Mutating an antibody against a bacterial cofactor biosynthesis protein

A lysine on a beta strand marks this site on the target, a bacterial dinitrogenase iron-molybdenum cofactor biosynthesis domain-containing protein. The binder is an antibody Fv, numbered sequentially along each chain. Every structure and binding verdict here comes from computation, not experiment.

Target: MKVAIPIFGPRVSPRFDYAPGLLLFKLEDGKVVESEKFSLQAWDRLQRMQKLHDLGVQTLICGGIDGHSARILSDSGIRVIAWVAGEAEEAMRCFLRGKLRPGVELCPRCRRGQRRGRRFPWE

Starting design and first parent: VH: QVQLKESGPGLVAPSQSLSITCTVSGLSLRDYDNNWVRQPPGKGLEWLGMIYLELVKQYNSTLKSRLSISKDNSKSQIFLKMNSLQTIDDARYYCVRFGFDEEPVEYWGQGTLVTVSA VL: QAVVTQESALTTSPGETVTLTCRSSTGAITKDHLVNWVQEKPDHLFTGLIGATSNRLPGVPARFSGSLIGDKAALTITGAQTEDEAIYFCALNLDSNYVFGGGTKLTVL

Modelled complex:
């Protein structure tokens, strides 16, 4: 399975359409077996979606994404986990544990233990 | 002032392992691509691999089975390990640091010479 | 097994324009390959010149420019100087490998 994360520095990019970078992870048996970092600075929004298709991406973990782009990707068979905020590798670790949900805020303050309740309804 | 300094063994016996340490000063390790490149005497450059953050590692596909790249952010160190050295692995080994898209500055170490003595 | 090919040597004179080229065995080089150019001077001094095919890195003199010409990437030195005598490498990502060209020795006489 291939999982992609648009990034801005070490973080999940706040905006899919302007992300300067992309992380790609290949999973086998729930473990990362290959990984790659790509620059997206040469590509517009449509080229970025084509890149995801050409890479064989099956799951996209991203921040903000417009409804049109999300629909196109979903219709092409890509699972979109959107509105994720925080460190990209923490999002990936959370995904590997089966705990990543749309709209999750991933940050050190989210792990302080002082937040006892759910931050989002679906959690 | 950013400085990358490689420290390696100099001389390695055939079939043994190589370990090289790159010590970085003047910049944080965490947010940058950390690459290894080698240059055999009188020849061109060969990329060995890279590490980004913790989970992202890429290796030269022809050398992948012999390579391991890791880092210790607390010591500002990047490590290259290469197994089963032969004389074809004679080279100057460099650590190279690329910024991400917003900081495109490139830094090279001076390199460390490794000779595989028969 | 992608191979990146460069001219082995070129000679120019101060004030002349010289173009170094970079070709991939896998096909045409496009903007998606994000070609880098690196200069090597004596005592193993490496300096990045160009990133993403055409982006001059900070501190690099304006006489250096990167482009695509036909199927190749190109480094152009407009008004070459004696200090530009060096070895120049291109590099690009091919099939998840970062591949350097063989390098071009530029002589400025």
């Amino acid at each position: 399975m291939k999982v992609a994360i648009p990034i801005f520095g070490p973080r999940v990019s706040p905006r899919f359409d302007y992300a300067p970078g992309l992380l790609l992870f290949k999973l086998e048996d729930g473990k990362v077996v290959e990984s790659e970092k790509f620059s997206l600075q040469a590509w517009d929004r449509l080229q970025r979606m084509q890149k995801l298709h050409d890479l064989g991406v099956q799951t996209l973990i991203c921040g903000g994404i417009d409804g049109h782009s999300a629909r196109i990707l979903s219709d092409s068979g890509i699972r979109v986990i959107a509105w994720v905020a925080g460190e990209a590798e923490e999002a990936m670790r959370c995904f590997l544990r089966g705990k990543l949900r749309p709209g999750v805020e991933l940050c050190p303050r989210c792990r302080r233990g002082q937040r006892r309740g759910r931050r989002f309804p679906w959690e | 002032q950013v400085q990358l300094k490689e420290s390696g063994p100099g001389l390695v016996a055939p079939s043994q392992s190589l370990s090289i340490t790159c010590t970085v000063s003047g910049l944080s390790l965490r947010d940058y691509d950390n690459n290894w490149v080698r240059q055999p005497p009188g020849k061109g450059l060969e990329w060995l691999g890279m590490i980004y953050l913790e989970l992202v590692k890429q290796y030269n596909s022809t050398l992948k089975s012999r390579l391991s790249i890791s880092k210790d952010n607390s010591k500002s160190q990047i490590f290259l390990k290469m197994n089963s050295l032969q004389t074809i692995d004679d080279a100057r080994y460099y650590c190279v640091r690329f910024g991400f898209d917003e900081e495109p500055v490139e830094y090279w170490g001076q390199g460390t010479l490794v000779t595989v003595s028969a | 097994q992608a191979v990146v090919t460069q001219e082995s040597a070129l000679t120019t004179s101060p004030g002349e324009t010289v173009t170094l080229t970079c070709r991939s065995s896998t096909g045409a080089i496009t903007k998606d390959h994000l070609v880098n150019w690196v200069q090597e001077k004596p005592d193993h001094l490496f300096t990045g010149l160009i990133g993403a095919t055409s982006n001059r890195l900070p501190g690099v003199p304006a006489r250096f420019s990167g482009s695509l010409i036909g199927d190749k990437a190109a480094l152009t030195i407009t008004g070459a100087q004696t200090e530009d005598e060096a070895i120049y490498f291109c590099a690009l990502n091919l099939d998840s490998n970062y591949v350097f060209g063989g390098g071009t020795k530029l002589t400025v006489l």

Is heavy-chain V56I/E102D deleterious to binding? V56, in CDR-H2, nestles against target L23, F25, S35 and E36, while E102, in CDR-H3, has no steady partner. Yes, it is predicted to be severely deleterious. The mutant cannot be placed reliably on the target. Isoleucine may crowd a snug site, but neither mutation is tested alone.

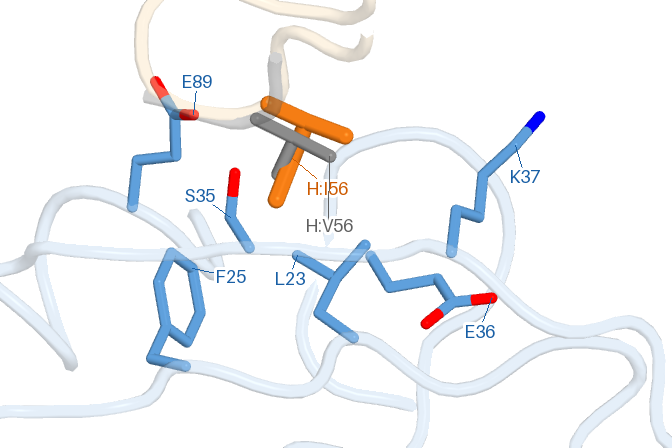
Heavy-chain V56I, with the old side chain gray, the new one orange, and target residues including L23, F25 and E36 blue. Here and below, any dashes link polar atoms that lie close in one sampled model; the text follows the consensus of the predictions, so the two can differ.

Does heavy-chain E102L, replacing that unengaged CDR-H3 glutamate, make the antibody stickier? Yes, it is modelled as stickier, and this mutant becomes the parent. The leucine rests against target F8, probably covering an aromatic surface that suits a hydrocarbon better than a carboxylate.

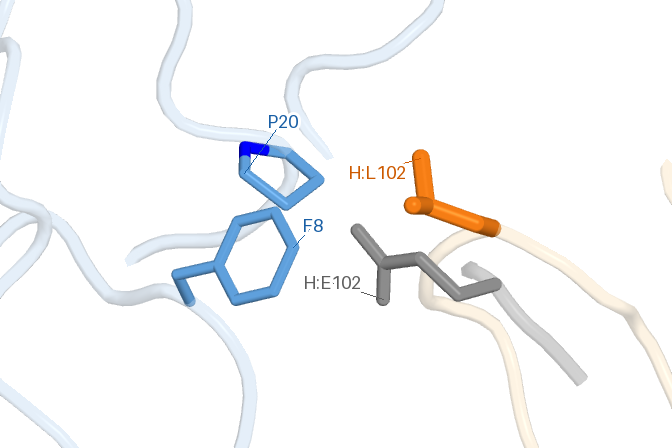
Heavy-chain E102L beside target F8 and P20.

Is binding increased, decreased or unchanged by heavy-chain D33E/L53R? D33, in CDR-H1, forms a salt bridge with target K37, and L53, in CDR-H2, lies against target P10 and E89. Predicted binding is decreased. The arginine keeps the leucine's partners and pairs with target E87, but the glutamate only grazes K37, and heavy-chain F100 loses a backbone hydrogen bond to target Q41. These losses seem to outweigh the new charge pair.

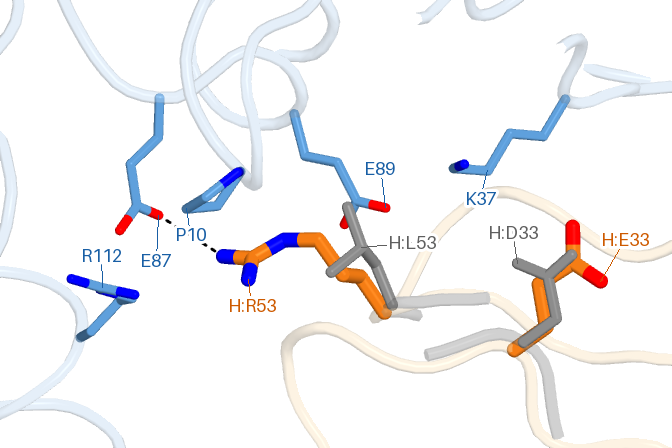
Heavy-chain D33E/L53R with target P10, K37, E87 and E89.

Is heavy-chain L53K/E54F deleterious? In CDR-H2, L53 touches target P10 and E89, while E54 makes a backbone hydrogen bond to E89, sits near its like charge, and pairs with target R93. Yes, the computed harm is large. No dependable bound arrangement emerges. Losing a nonpolar contact and a salt bridge may cost more than relieving the repulsion saves.

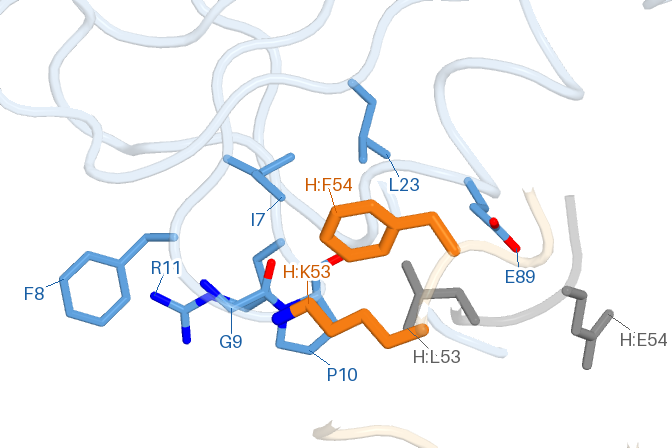
Heavy-chain L53K/E54F laid onto the parent's pose, near target P10, R11 and E89.

Does heavy-chain D101N with light-chain D32K make the antibody stickier? D101, in CDR-H3, has a backbone hydrogen bond to target Q41, and D32, in CDR-L1, leans on target W43. Yes, the prediction is stickier, and both mutations are carried forward. The asparagine now meets target P20, and the lysine lies along target A42 and W43. Shedding negative charge beside these nonpolar residues may help, though the credit cannot be divided.

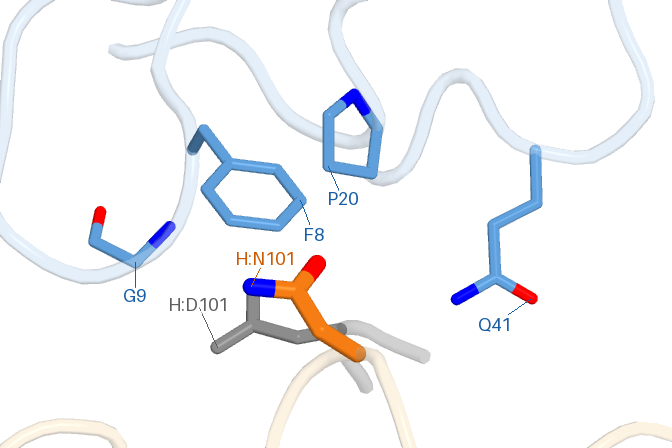
Heavy-chain D101N among target F8, G9, P20 and Q41.

How should the effect of heavy-chain D31N/L55E be classified? D31, in CDR-H1, has no stable contact in this parent. L55, in CDR-H2, sits against target F25, E89 and M92, with backbone hydrogen bonds to S35 and E89. Modelled binding is greatly decreased. The asparagine reaches target P10, but the glutamate retains only the bond to E89. A charge on a greasy patch, next to another acid, is the likely problem.

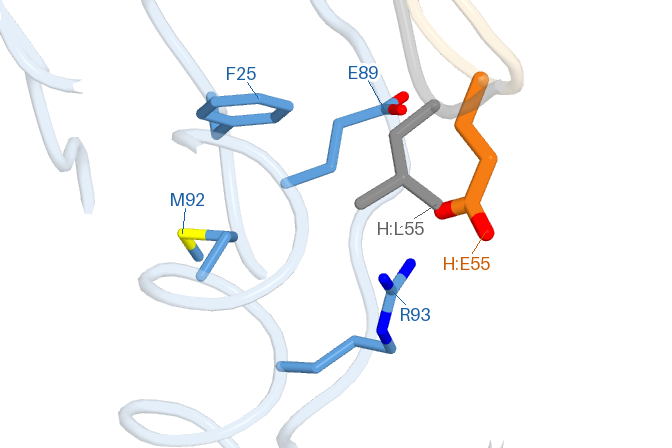
Heavy-chain L55E with target F25, E89, M92 and R93.

Is heavy-chain D33E, which lengthens the acid paired with target K37, deleterious on its own? Yes, it is computed to be deleterious. The salt bridge survives, so the contacts do not explain the loss. The shorter aspartate may simply fit the spacing better.

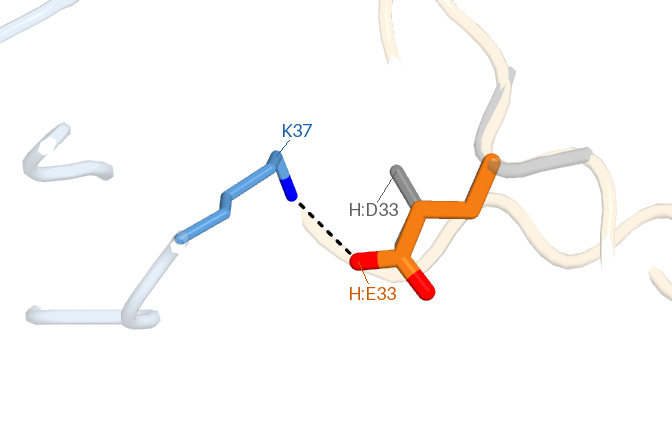
Heavy-chain D33E beside target K37.

Does heavy-chain E54D/L55H make for a stickier antibody? Both CDR-H2 residues make backbone hydrogen bonds to target E89, and the leucine also covers target F25 and M92. No, it is predicted to be far less sticky. The mutant finds no convincing position on the target. Histidine may be too polar for the leucine's place, although the shortened acid could also contribute.

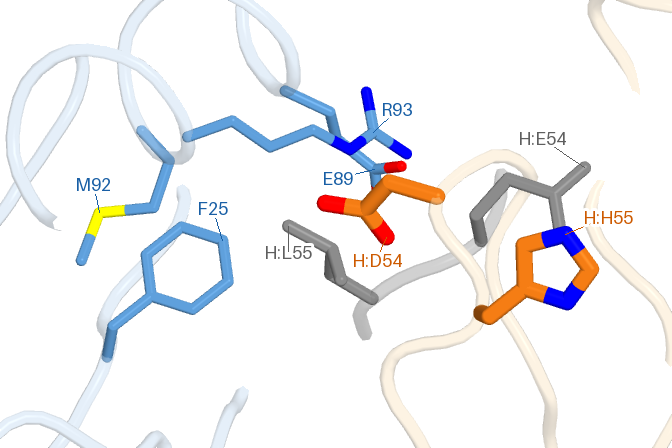
Heavy-chain E54D/L55H overlaid on the parent's pose, with target F25, E89, M92 and R93.

Does binding rise, fall or hold with heavy-chain Y52P/L53G? Y52, in CDR-H2, hydrogen-bonds to the backbone of target G9 and touches target L23 and K37, while L53 meets target P10 and E89. Predicted binding falls steeply. No trustworthy complex results, plausibly because both side chains lose their reach, and proline and glycine can reshape the loop.

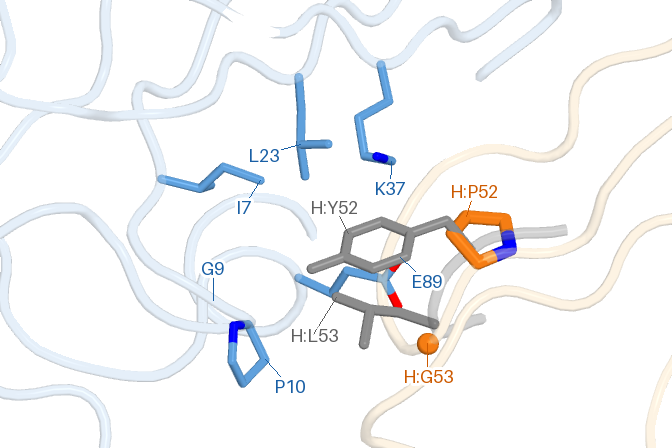
Heavy-chain Y52P/L53G placed on the parent's pose, near target G9, P10, L23 and K37.

Is heavy-chain Y52V, removing the ring and hydroxyl that span target G9, L23 and K37, deleterious? Yes, strongly so in the prediction. Valine keeps only K37, and heavy-chain L55 loses its backbone bond to target E89. New contacts from heavy-chain D33 and F100 do not compensate, suggesting that the site needs tyrosine's length and hydrogen bond.

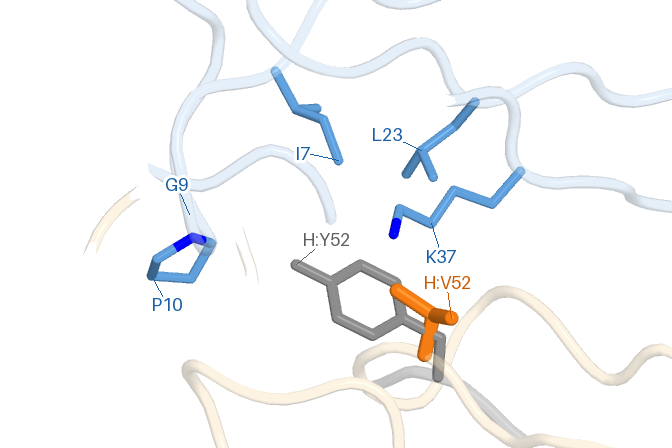
Heavy-chain Y52V with target G9, L23 and K37.

Does heavy-chain K57R make the antibody stickier? This CDR-H2 lysine holds target S35 through a backbone hydrogen bond. No, it is modelled as about equally sticky, and the parent stays. Arginine makes the same bond, which presumably depends little on the side chain.

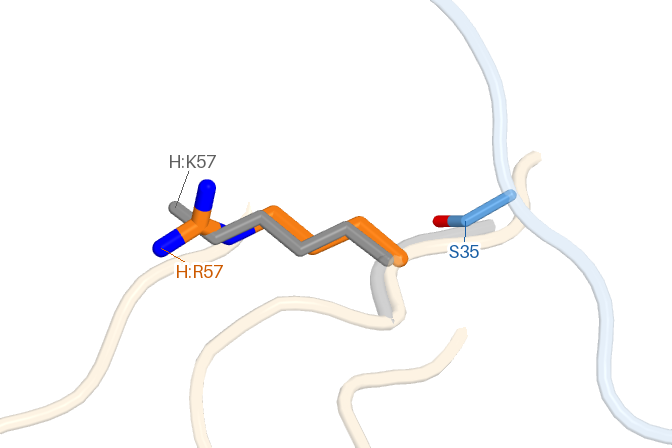
Heavy-chain K57R beside target S35.

Is binding increased, decreased or unchanged by heavy-chain Y52R/Q58P? Y52 engages target G9, L23 and K37, while Q58, also in CDR-H2, touches target E36 and hydrogen-bonds to the backbone of K37. Computed binding is sharply decreased. The antibody's placement becomes uncertain. Arginine would bring positive charge near the target lysine, and proline cannot donate a hydrogen bond, so either could be responsible.

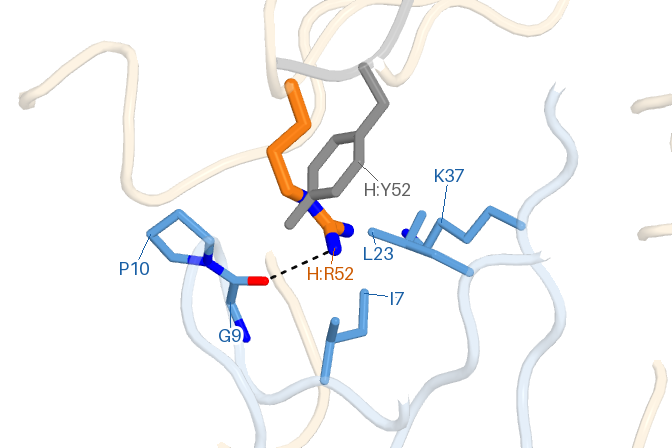
Heavy-chain Y52R among target G9, P10, L23 and K37.

Is heavy-chain F100E with light-chain K32W deleterious? F100, in CDR-H3, lies against target K37, and K32 against target A42 and W43. Yes, it is expected to weaken binding. Yet the glutamate forms a salt bridge with K37, the tryptophan adds target Q47 to the lysine's partners, and heavy-chain D33 and N101 gain contacts. The contacts leave the loss unexplained, though stripping water from a new charge may be costly.

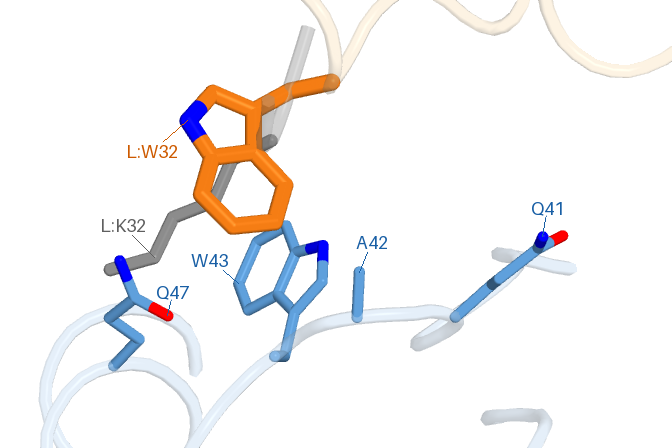
Light-chain K32W with target Q41, A42, W43 and Q47.

Does heavy-chain L55V, shortening the side chain that meets target F25, E89 and M92, make the antibody stickier? No, it is predicted to be less sticky. Valine preserves the backbone bonds but no longer reaches M92, while heavy-chain F100 picks up target G21. The smaller side chain probably fills the patch less well.

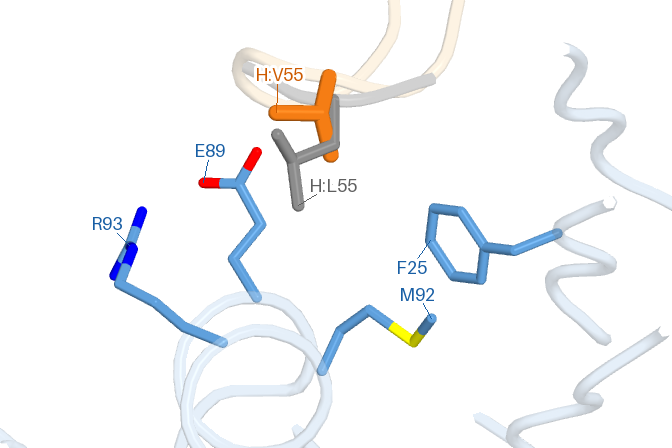
Heavy-chain L55V near target F25, E89 and M92.

How does heavy-chain K57R/Q58N affect binding? K57 has its backbone bond to target S35, and Q58 touches target E36 and bonds to the backbone of K37. Predicted binding is increased, and this mutant becomes the parent. Both bonds persist, and heavy-chain N58, M50 and V56 now close around K37. Heavy-chain F100 gains target F38, although heavy-chain L55 loses target M92. Since K57R alone is neutral, Q58N probably drives the gain, perhaps because a shorter amide draws the loop closer.

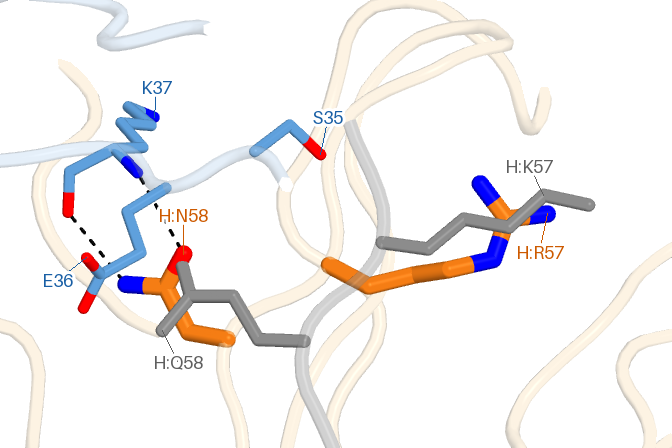
Heavy-chain K57R/Q58N along target S35, E36 and K37.

Is heavy-chain R30T/N101E deleterious? In this parent R30, in CDR-H1, forms a salt bridge with target E87, and N101 hydrogen-bonds to target K37. Yes, it is modelled as deleterious. The glutamate pairs with K37, touches target P20 and bonds to target S39, but the threonine finds no lasting partner, and heavy-chain F100 comes away from target K37, F38 and S39. Either loss could outweigh the gains.

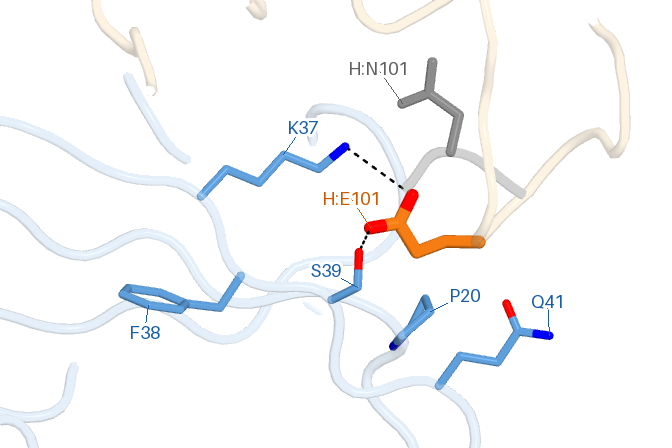
Heavy-chain N101E with target P20, K37, F38 and S39.

The best design overall carries heavy-chain K57R/Q58N/D101N/E102L and light-chain D32K. It is predicted to bind far better than the start, with a confidently modelled interface.

Final design: VH: QVQLKESGPGLVAPSQSLSITCTVSGLSLRDYDNNWVRQPPGKGLEWLGMIYLELVRNYNSTLKSRLSISKDNSKSQIFLKMNSLQTIDDARYYCVRFGFNLEPVEYWGQGTLVTVSA VL: QAVVTQESALTTSPGETVTLTCRSSTGAITKKHLVNWVQEKPDHLFTGLIGATSNRLPGVPARFSGSLIGDKAALTITGAQTEDEAIYFCALNLDSNYVFGGGTKLTVL

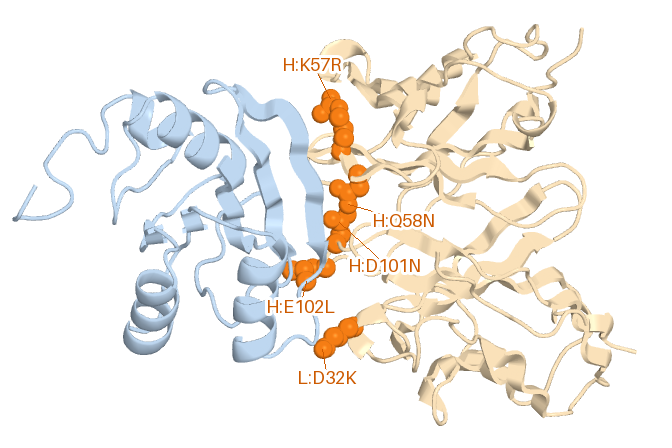
The whole final complex, with the target pale blue, the antibody pale orange, and side chains that differ from the start as orange spheres.

What does this target want from a binder? The predictions favor a heavy-chain CDR-H2 fitted along the target strand from S35 to K37. That means tyrosine at 52 to reach target G9 and L23, leucines at 53 and 55 over target P10 and F25, and a short amide at 58, while 57 accepts lysine or arginine. Valine at 56 seems worth keeping, though it, like 53, is only changed alongside another position.

Around target K37, they favor aspartate over glutamate at heavy-chain 33 and, less certainly, phenylalanine at 100 and a neutral amide at 101. Leucine at heavy-chain 102 suits target F8, and lysine at light-chain 32 appears to suit target W43. They argue against putting charge on the nonpolar patches, shrinking heavy-chain 52 or 55, introducing proline into CDR-H2, and giving up established contacts for a new salt bridge.